Researcher: The target is a bacterial protein with a TetR-type helix-turn-helix domain. The site lies mostly on its helices, with some neighbouring loops, and the binder is a 63-residue minibinder.

Target sequence: MRADARKNYDHLLAVARDVVTEHGADASMRDIARRADVGLATLFRHFPTREALFEALLRMNVDELIQQAAELETSNPPDEALVSWFRDGVAFVRSYSGICALFATAHADPDSALHASSTALRSAGARLLLRAQAEGTARADIDGVDLFALMSALGWLVGQPGFAPRGDHLFHVITSAILTNRPGNDIKKAT

Starting binder: MSSSDEEALRKFRKFVRDSWRILSDDEDFRRLYREAKESGGEDARIFERGFVKGAEIAHSFFF

Structure prediction before any mutation:
């Protein structure tokens, strides 16, 4: 891909990301083209189908979540890294859960790029959890499956009519349930 | 039933069970759920559906 074509591709993806953040699976190719200041035909030359655009967005966001986990791990205590990453994951699910359903078959294919991305994402989240568990700041009786299930539940719930005002409270309750298994024992790290 | 199908069903059941167990032991969550039930029951049904949806999303996309 020529450098100018790659720059246009990346610009279209960045604009599409903003539209999907606002509208989720209701994002339209026409609105994306308009906001990117290109003709609709130009958008379809880069992304021949709506599904091709959505798949590219999913992979971009999953790759960003993986990178964010690595950055948080090096810059934060394990519990803070886990909570910050969980917040980013909830936002991803809120915007993309409807789109994710469209790609269940592609995810099930172990040779697909999407399968590889989701496998790496699972590992990144589990690693953040394991680090917090090793320091005693996350409860020991949950695993990465639990983490992603709770992230997915909260992301879906905060997108429901009438539940957005509960979002911050739900986030606090869920993250406190992950991190609160230490009343009066949080000084054990000295032994 | 194949061993692959049994494994998939076991994973789904674990997702739902463990999510509810983790939260239902928390007093703040129990209070939030009780308040949702008192507001007409629809909010409580959406809460419960959220854990099923969380398991569906995790199974179909993350696992």
């Amino acid at each position: 891909m020529r450098a100018d074509a790659r720059k246009n591709y990346d610009h279209l993806l960045a604009v599409a990301r903003d539209v999907v953040t606002e509208h989720g699976a209701d994002a339209s190719m026409r609105d994306i083209a308009r906001r990117a200041d290109v003709g609709l035909a130009t958008l379809f030359r880069h992304f021949p189908t709506r599904e091709a655009l959505f798949e590219a967005l999913l992979r971009m966001n999953v790759d960003e979540l993986i990178q964010q986990a690595a950055e948080l791990e090096t810059s934060n205590p394990p519990d803070e890294a886990l909570v910050s990453w969980f917040r980013d994951g909830v936002a991803f699910v809120r915007s993309y859960s409807g789109i994710c359903a469209l790609f269940a078959t592609a995810h099930a294919d172990p040779d697909s790029a999407l399968h590889a991305s989701s496998t790496a994402l699972r590992s990144a989240g589990a690693r953040l959890l394991l680090r917090a568990q090793a320091e005693g700041t996350a409860r020991a009786d949950i695993d990465g499956v639990d983490l992603f299930a709770l992230m997915s539940a909260l992301g879906w719930l905060v997108g429901q009519p009438g539940f957005a005002p509960r979002g911050d409270h739900l986030f606090h309750v869920i993250t406190s349930a992950i991190l609160t298994n230490r009343p009066g024992n949080d000084i054990k790290k000295a032994t | 039933m194949s061993s692959s199908d049994e494994e998939a069903l076991r994973k789904f059941r674990k997702f739902v069970r463990d999510s509810w167990r983790i939260l239902s032991d928390d007093e703040d969550f129990r209070r939030l759920y009780r308040e949702a039930k008192e507001s007409g029951g629809e909010d409580a049904r959406i809460f419960e559906r959220g854990f099923v949806k969380g398991a569906e999303i995790a199974h179909s996309f993350f696992f």

Modeller: Nothing here comes from an assay: structures and effects on binding are all computed. The binder meets the site mainly through its first and third helices. Each mutant is compared with the parent, the best design up to that point.

Researcher: Does K53R, in the third helix, reduce binding?

Modeller: No, predicted binding holds. Arginine lies against the target's W156 as lysine does, keeping a long, positive side chain beside the ring. Binder F47 also picks up target L157, without evident benefit. The parent keeps lysine.

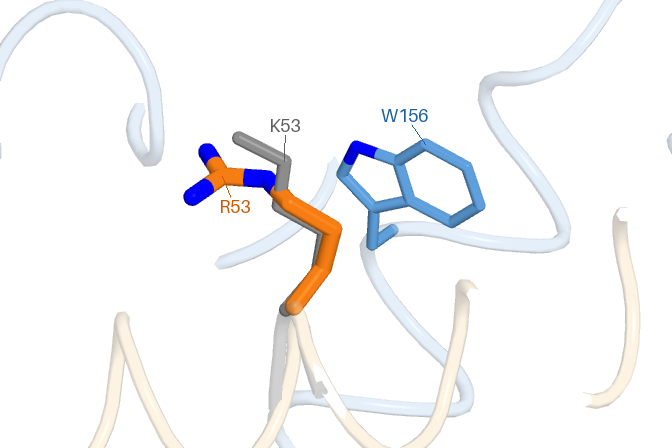
K53R beside target W156, with the old side chain gray, the new one orange and target residues blue. Throughout, dashed lines are the polar contacts of just the one model drawn; the discussion ignores those that don't recur across predictions.

Researcher: How does binding shift, if at all, with neighbouring G54S?

Modeller: It shifts downward in the prediction. Glycine only grazes the target's A149, S152 and A153, and the serine mutant cannot be placed reliably. The helices probably pass too close for even a small side chain, so glycine stays.

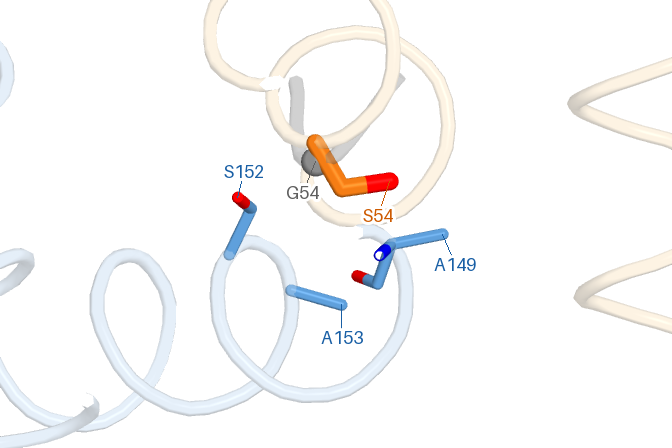
G54S with target A149, S152 and A153.

Researcher: True or false: with S19Y, in the first helix, the mutant binds less well than the parent.

Modeller: False; it is predicted to bind about as well. Serine skims target A149 and L150, whereas tyrosine rests on L150. Nearby, binder F15 trades target V145 for L150, and binder D18 and I22 draw away from target D146. The ring seems merely to redistribute contacts, and serine stays.

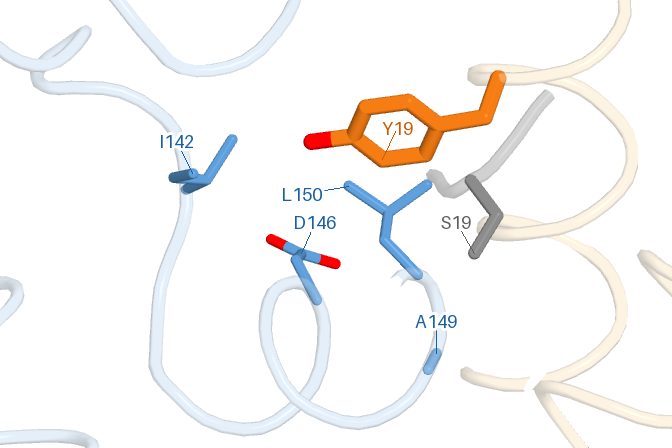
S19Y with target I142, D146, A149 and L150.

Researcher: Does D26N, in the loop after the first helix, leave affinity intact?

Modeller: Predicted affinity actually rises greatly. Aspartate hardly reaches target V173 and A177, while asparagine hydrogen-bonds to target S176 and sits against A177. A neutral amide can donate hydrogen bonds and is easier to bury, which may explain it. Binder R30 also gains a salt bridge to target D186, and binder F47 meets target L157. D26N joins the parent.

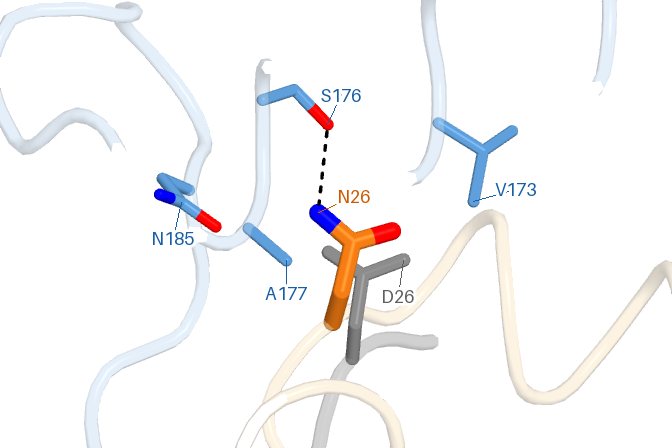
D26N with target V173, S176, A177 and N185.

Researcher: Does D25L, at the end of the first helix, reduce binding?

Modeller: Yes, modelled binding falls. Aspartate forms a salt bridge with the target's R139, which leucine only brushes. Losing that charge pair is the likely cost, and aspartate stays.

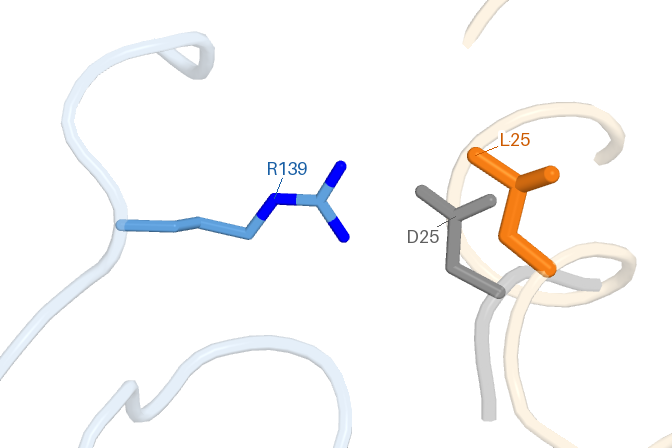
D25L beside target R139.

Researcher: Which way, if any, does K53L move binding?

Modeller: Downward, by prediction. Leucine contacts target W156 just as lysine does, so the contacts don't explain the drop. The parent is unchanged.

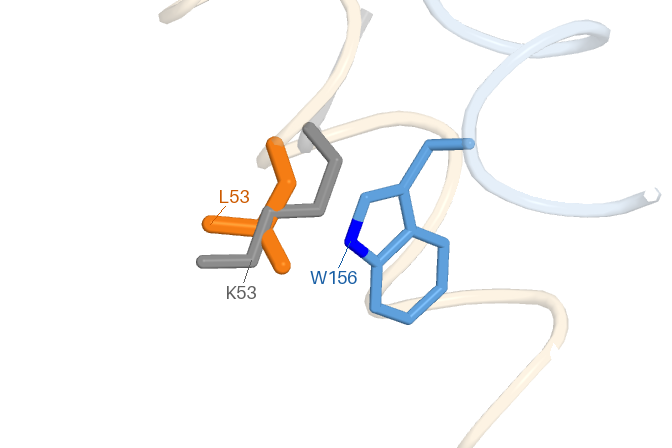
K53L beside target W156.

Researcher: True or false: L23K, in the first helix, weakens binding.

Modeller: True, it is predicted to bind far less well. Leucine nestles against the target's L150 and I174; with lysine, no dependable bound arrangement emerges. Burying a charge on that hydrophobic patch is probably too costly. Leucine stays.

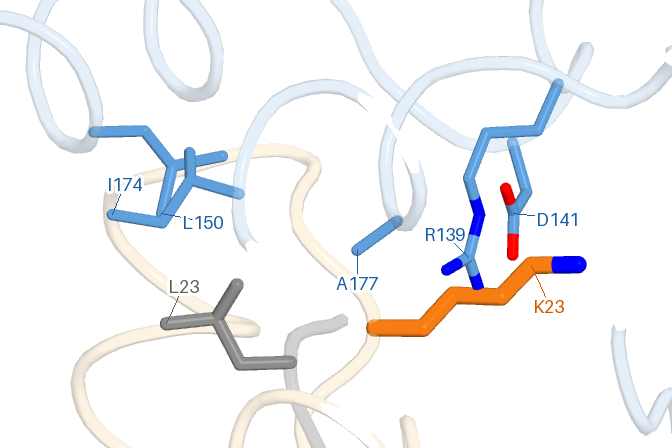
L23K overlaid on the parent's pose, with target L150, I174 and A177.

Researcher: Does F62A, near the binder's C-terminus, leave affinity intact?

Modeller: No, predicted affinity drops sharply. The ring fills a pocket lined by target F92, V93, L121 and F148. Alanine keeps the backbone hydrogen bond to target R122 but loses that packing, presumably leaving a cavity. Binder F63 also loses target R122, and binder R30 its salt bridge. Phenylalanine stays.

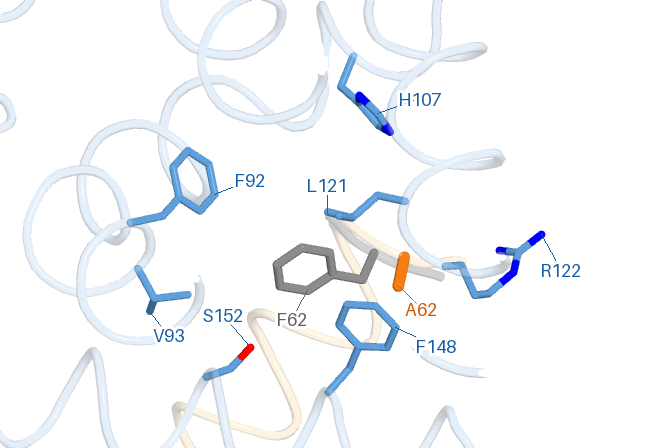
F62A with target F92, V93, L121, R122 and F148.

Researcher: Does G54N reduce binding?

Modeller: Yes, severely, in the prediction. Where glycine fits beside target A149, S152 and A153, asparagine yields no trustworthy complex. It is larger than serine and does more harm, which supports the idea of a tight gap. Glycine remains.

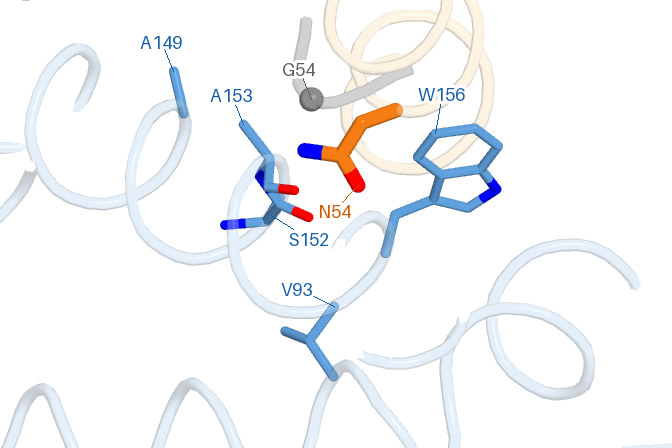
G54N with target V93, A149, S152, A153 and W156.

Researcher: How does binding shift, if at all, with F63N at the binder's tip?

Modeller: Predicted binding shifts down. Phenylalanine covers target R122, V145 and F148, whereas asparagine just grazes target A108. Binder F62 picks up R122, but binder F61 loses target L114 and its hydrogen bond to H107, and binder R30 loses its salt bridge. The terminal ring may steady this whole end, and it stays.

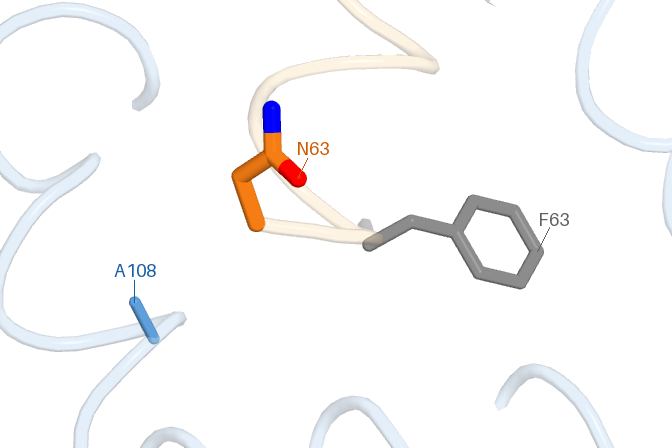
F63N near target A108, with the parent overlaid on the mutant's pose.

Researcher: True or false: with D28P, early in the second helix, binding falls short of the parent's.

Modeller: True, as modelled. Proline settles on target V173, which aspartate scarcely reaches, and binder L32 joins it. However, binder R21 loses its salt bridge to target D141, and binder I22 loses target R139. Proline's rigid backbone may displace the first helix. Aspartate stays.

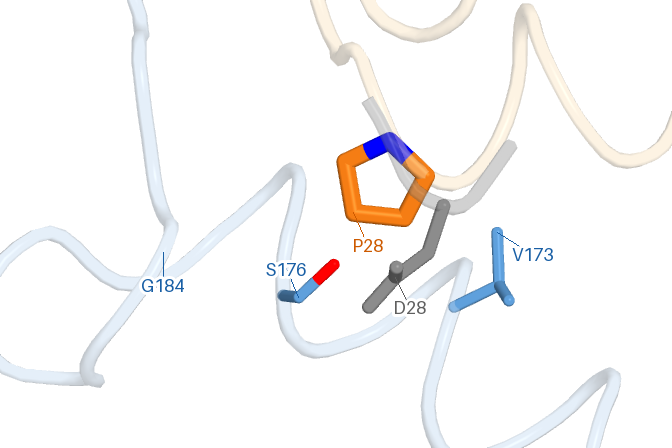
D28P with target V173, S176 and G184.

Researcher: Does R21N, in the first helix, leave affinity intact?

Modeller: Yes, predicted affinity is intact. Arginine pairs with target D141 but also sits near the positive target R139, so attraction and repulsion may roughly cancel. Asparagine makes no lasting contact, and binder R30's salt bridge goes too. The parent keeps arginine.

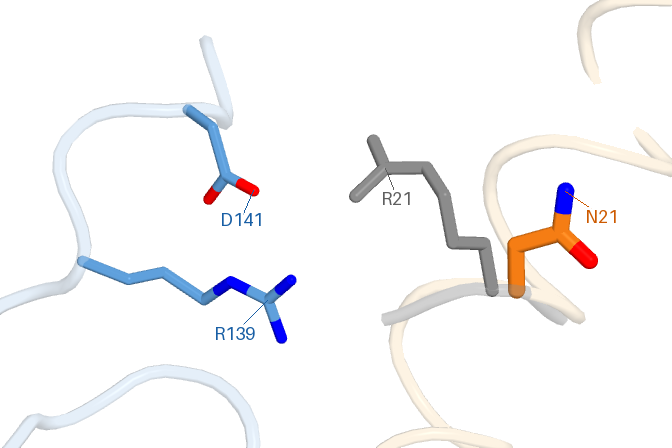
R21N with target R139 and D141.

Researcher: Does I57S, in the third helix, reduce binding?

Modeller: Yes, the predicted loss is large. Isoleucine presses against target S97 and S152, while serine barely reaches S152, and binder F62 slips off target V93. Nonpolar bulk seems necessary to fill this space, even between serines. Isoleucine stays.

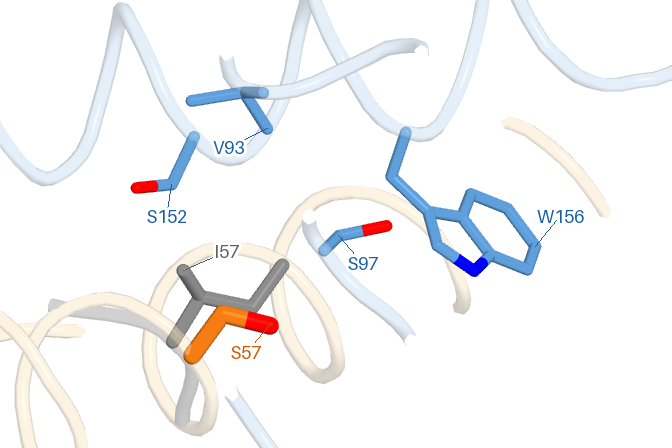
I57S with target V93, S97, S152 and W156.

Researcher: How does binding respond to F47I, earlier in that helix?

Modeller: It shifts upward in the prediction. Phenylalanine touches target L157, F163 and L170; isoleucine keeps only F163, while binder I57 gains target V93. A smaller hydrophobic residue might let the helix seat better, though the contacts alone don't establish why. F47I joins D26N in the parent.

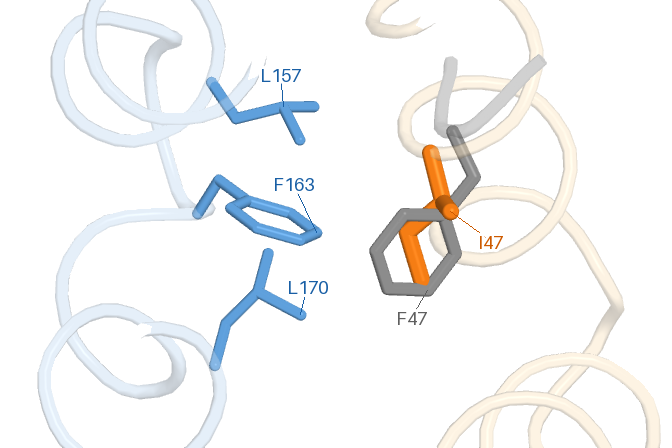
F47I with target L157, F163 and L170.

Researcher: True or false: K53A binds less well than this parent.

Modeller: False; expected binding is about equal. Even alanine touches target W156, so neither length nor positive charge appears essential, and leucine's penalty remains unexplained. Lysine is retained.

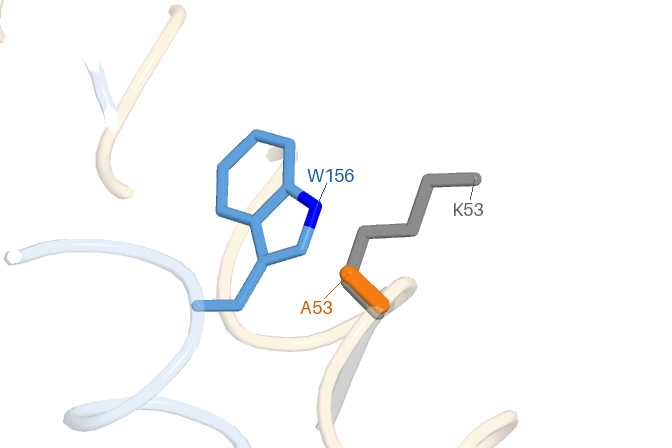
K53A beside target W156.

Researcher: Does F61M, late in the third helix, leave affinity intact?

Modeller: Yes, computed affinity holds. Methionine keeps target F92 and C100, exchanging L58, V62 and the backbone hydrogen bond to H107 for V93, Y96 and S97. Binder A58 gains a backbone hydrogen bond to target S152, while binder I57 loses V93. This pocket apparently accepts a flexible hydrophobic chain too. The parent keeps phenylalanine.

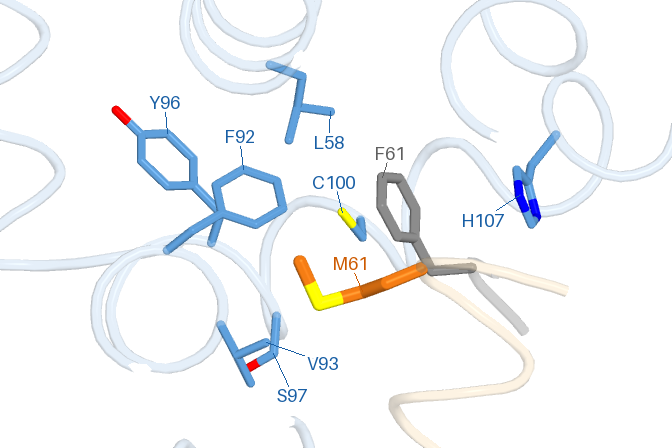
F61M with target L58, F92, V93, Y96, S97, C100 and H107.

Researcher: Does F15I, in the first helix, reduce binding?

Modeller: No, it greatly increases predicted binding. Both side chains lean on target V145, so the local contact doesn't explain it. Elsewhere, binder R21 gains a hydrogen bond to target D141's backbone and binder F61 reaches target L121 and F148, although binder I57 loses target V93 and W156. Less bulk may let the whole binder settle differently. F15I is carried forward.

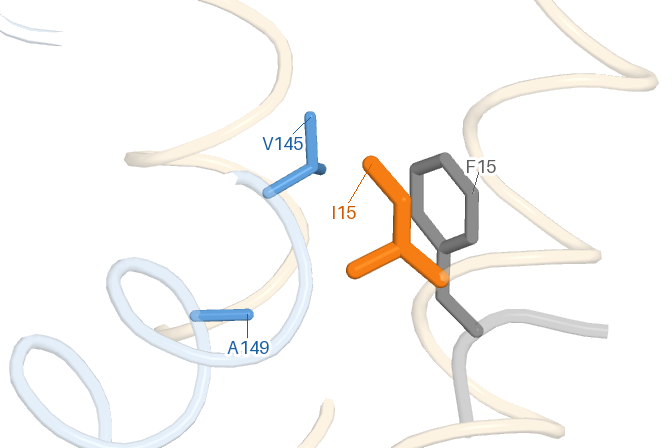
F15I with target V145 and A149.

Researcher: Which design comes out best overall?

Modeller: F15I/D26N/F47I, predicted to bind far better than the start, with a confidently modelled interface.

Its sequence: MSSSDEEALRKFRKIVRDSWRILSDNEDFRRLYREAKESGGEDARIIERGFVKGAEIAHSFFF

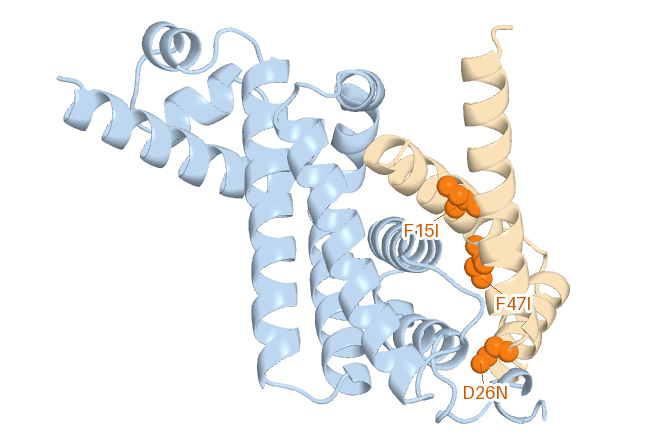
The whole complex, target pale blue and binder pale orange, with the F15I/D26N/F47I side chains as orange spheres.

Researcher: What does this target want from a binder?

Modeller: The predictions favor hydrophobic anchors: binder L23 on target L150 and I174, binder I57 against target S97 and S152, and binder F62 and F63 around target V145 and F148. Binder position 61 takes phenylalanine or methionine. Bigger is not always better, since isoleucine beats phenylalanine at binder positions 15 and 47, facing target V145 and F163.

Among polar contacts, they favor asparagine at binder position 26 for target S176, and aspartate at 25 for target R139. There is more freedom at binder positions 19, 21 and 53, which tolerate tyrosine, asparagine, and arginine or alanine, respectively.

They argue against enlarging the binder's G54, putting lysine at 23, replacing 57, 62 or 63 with small or polar residues, and introducing proline at 28 or leucine at 25 or 53.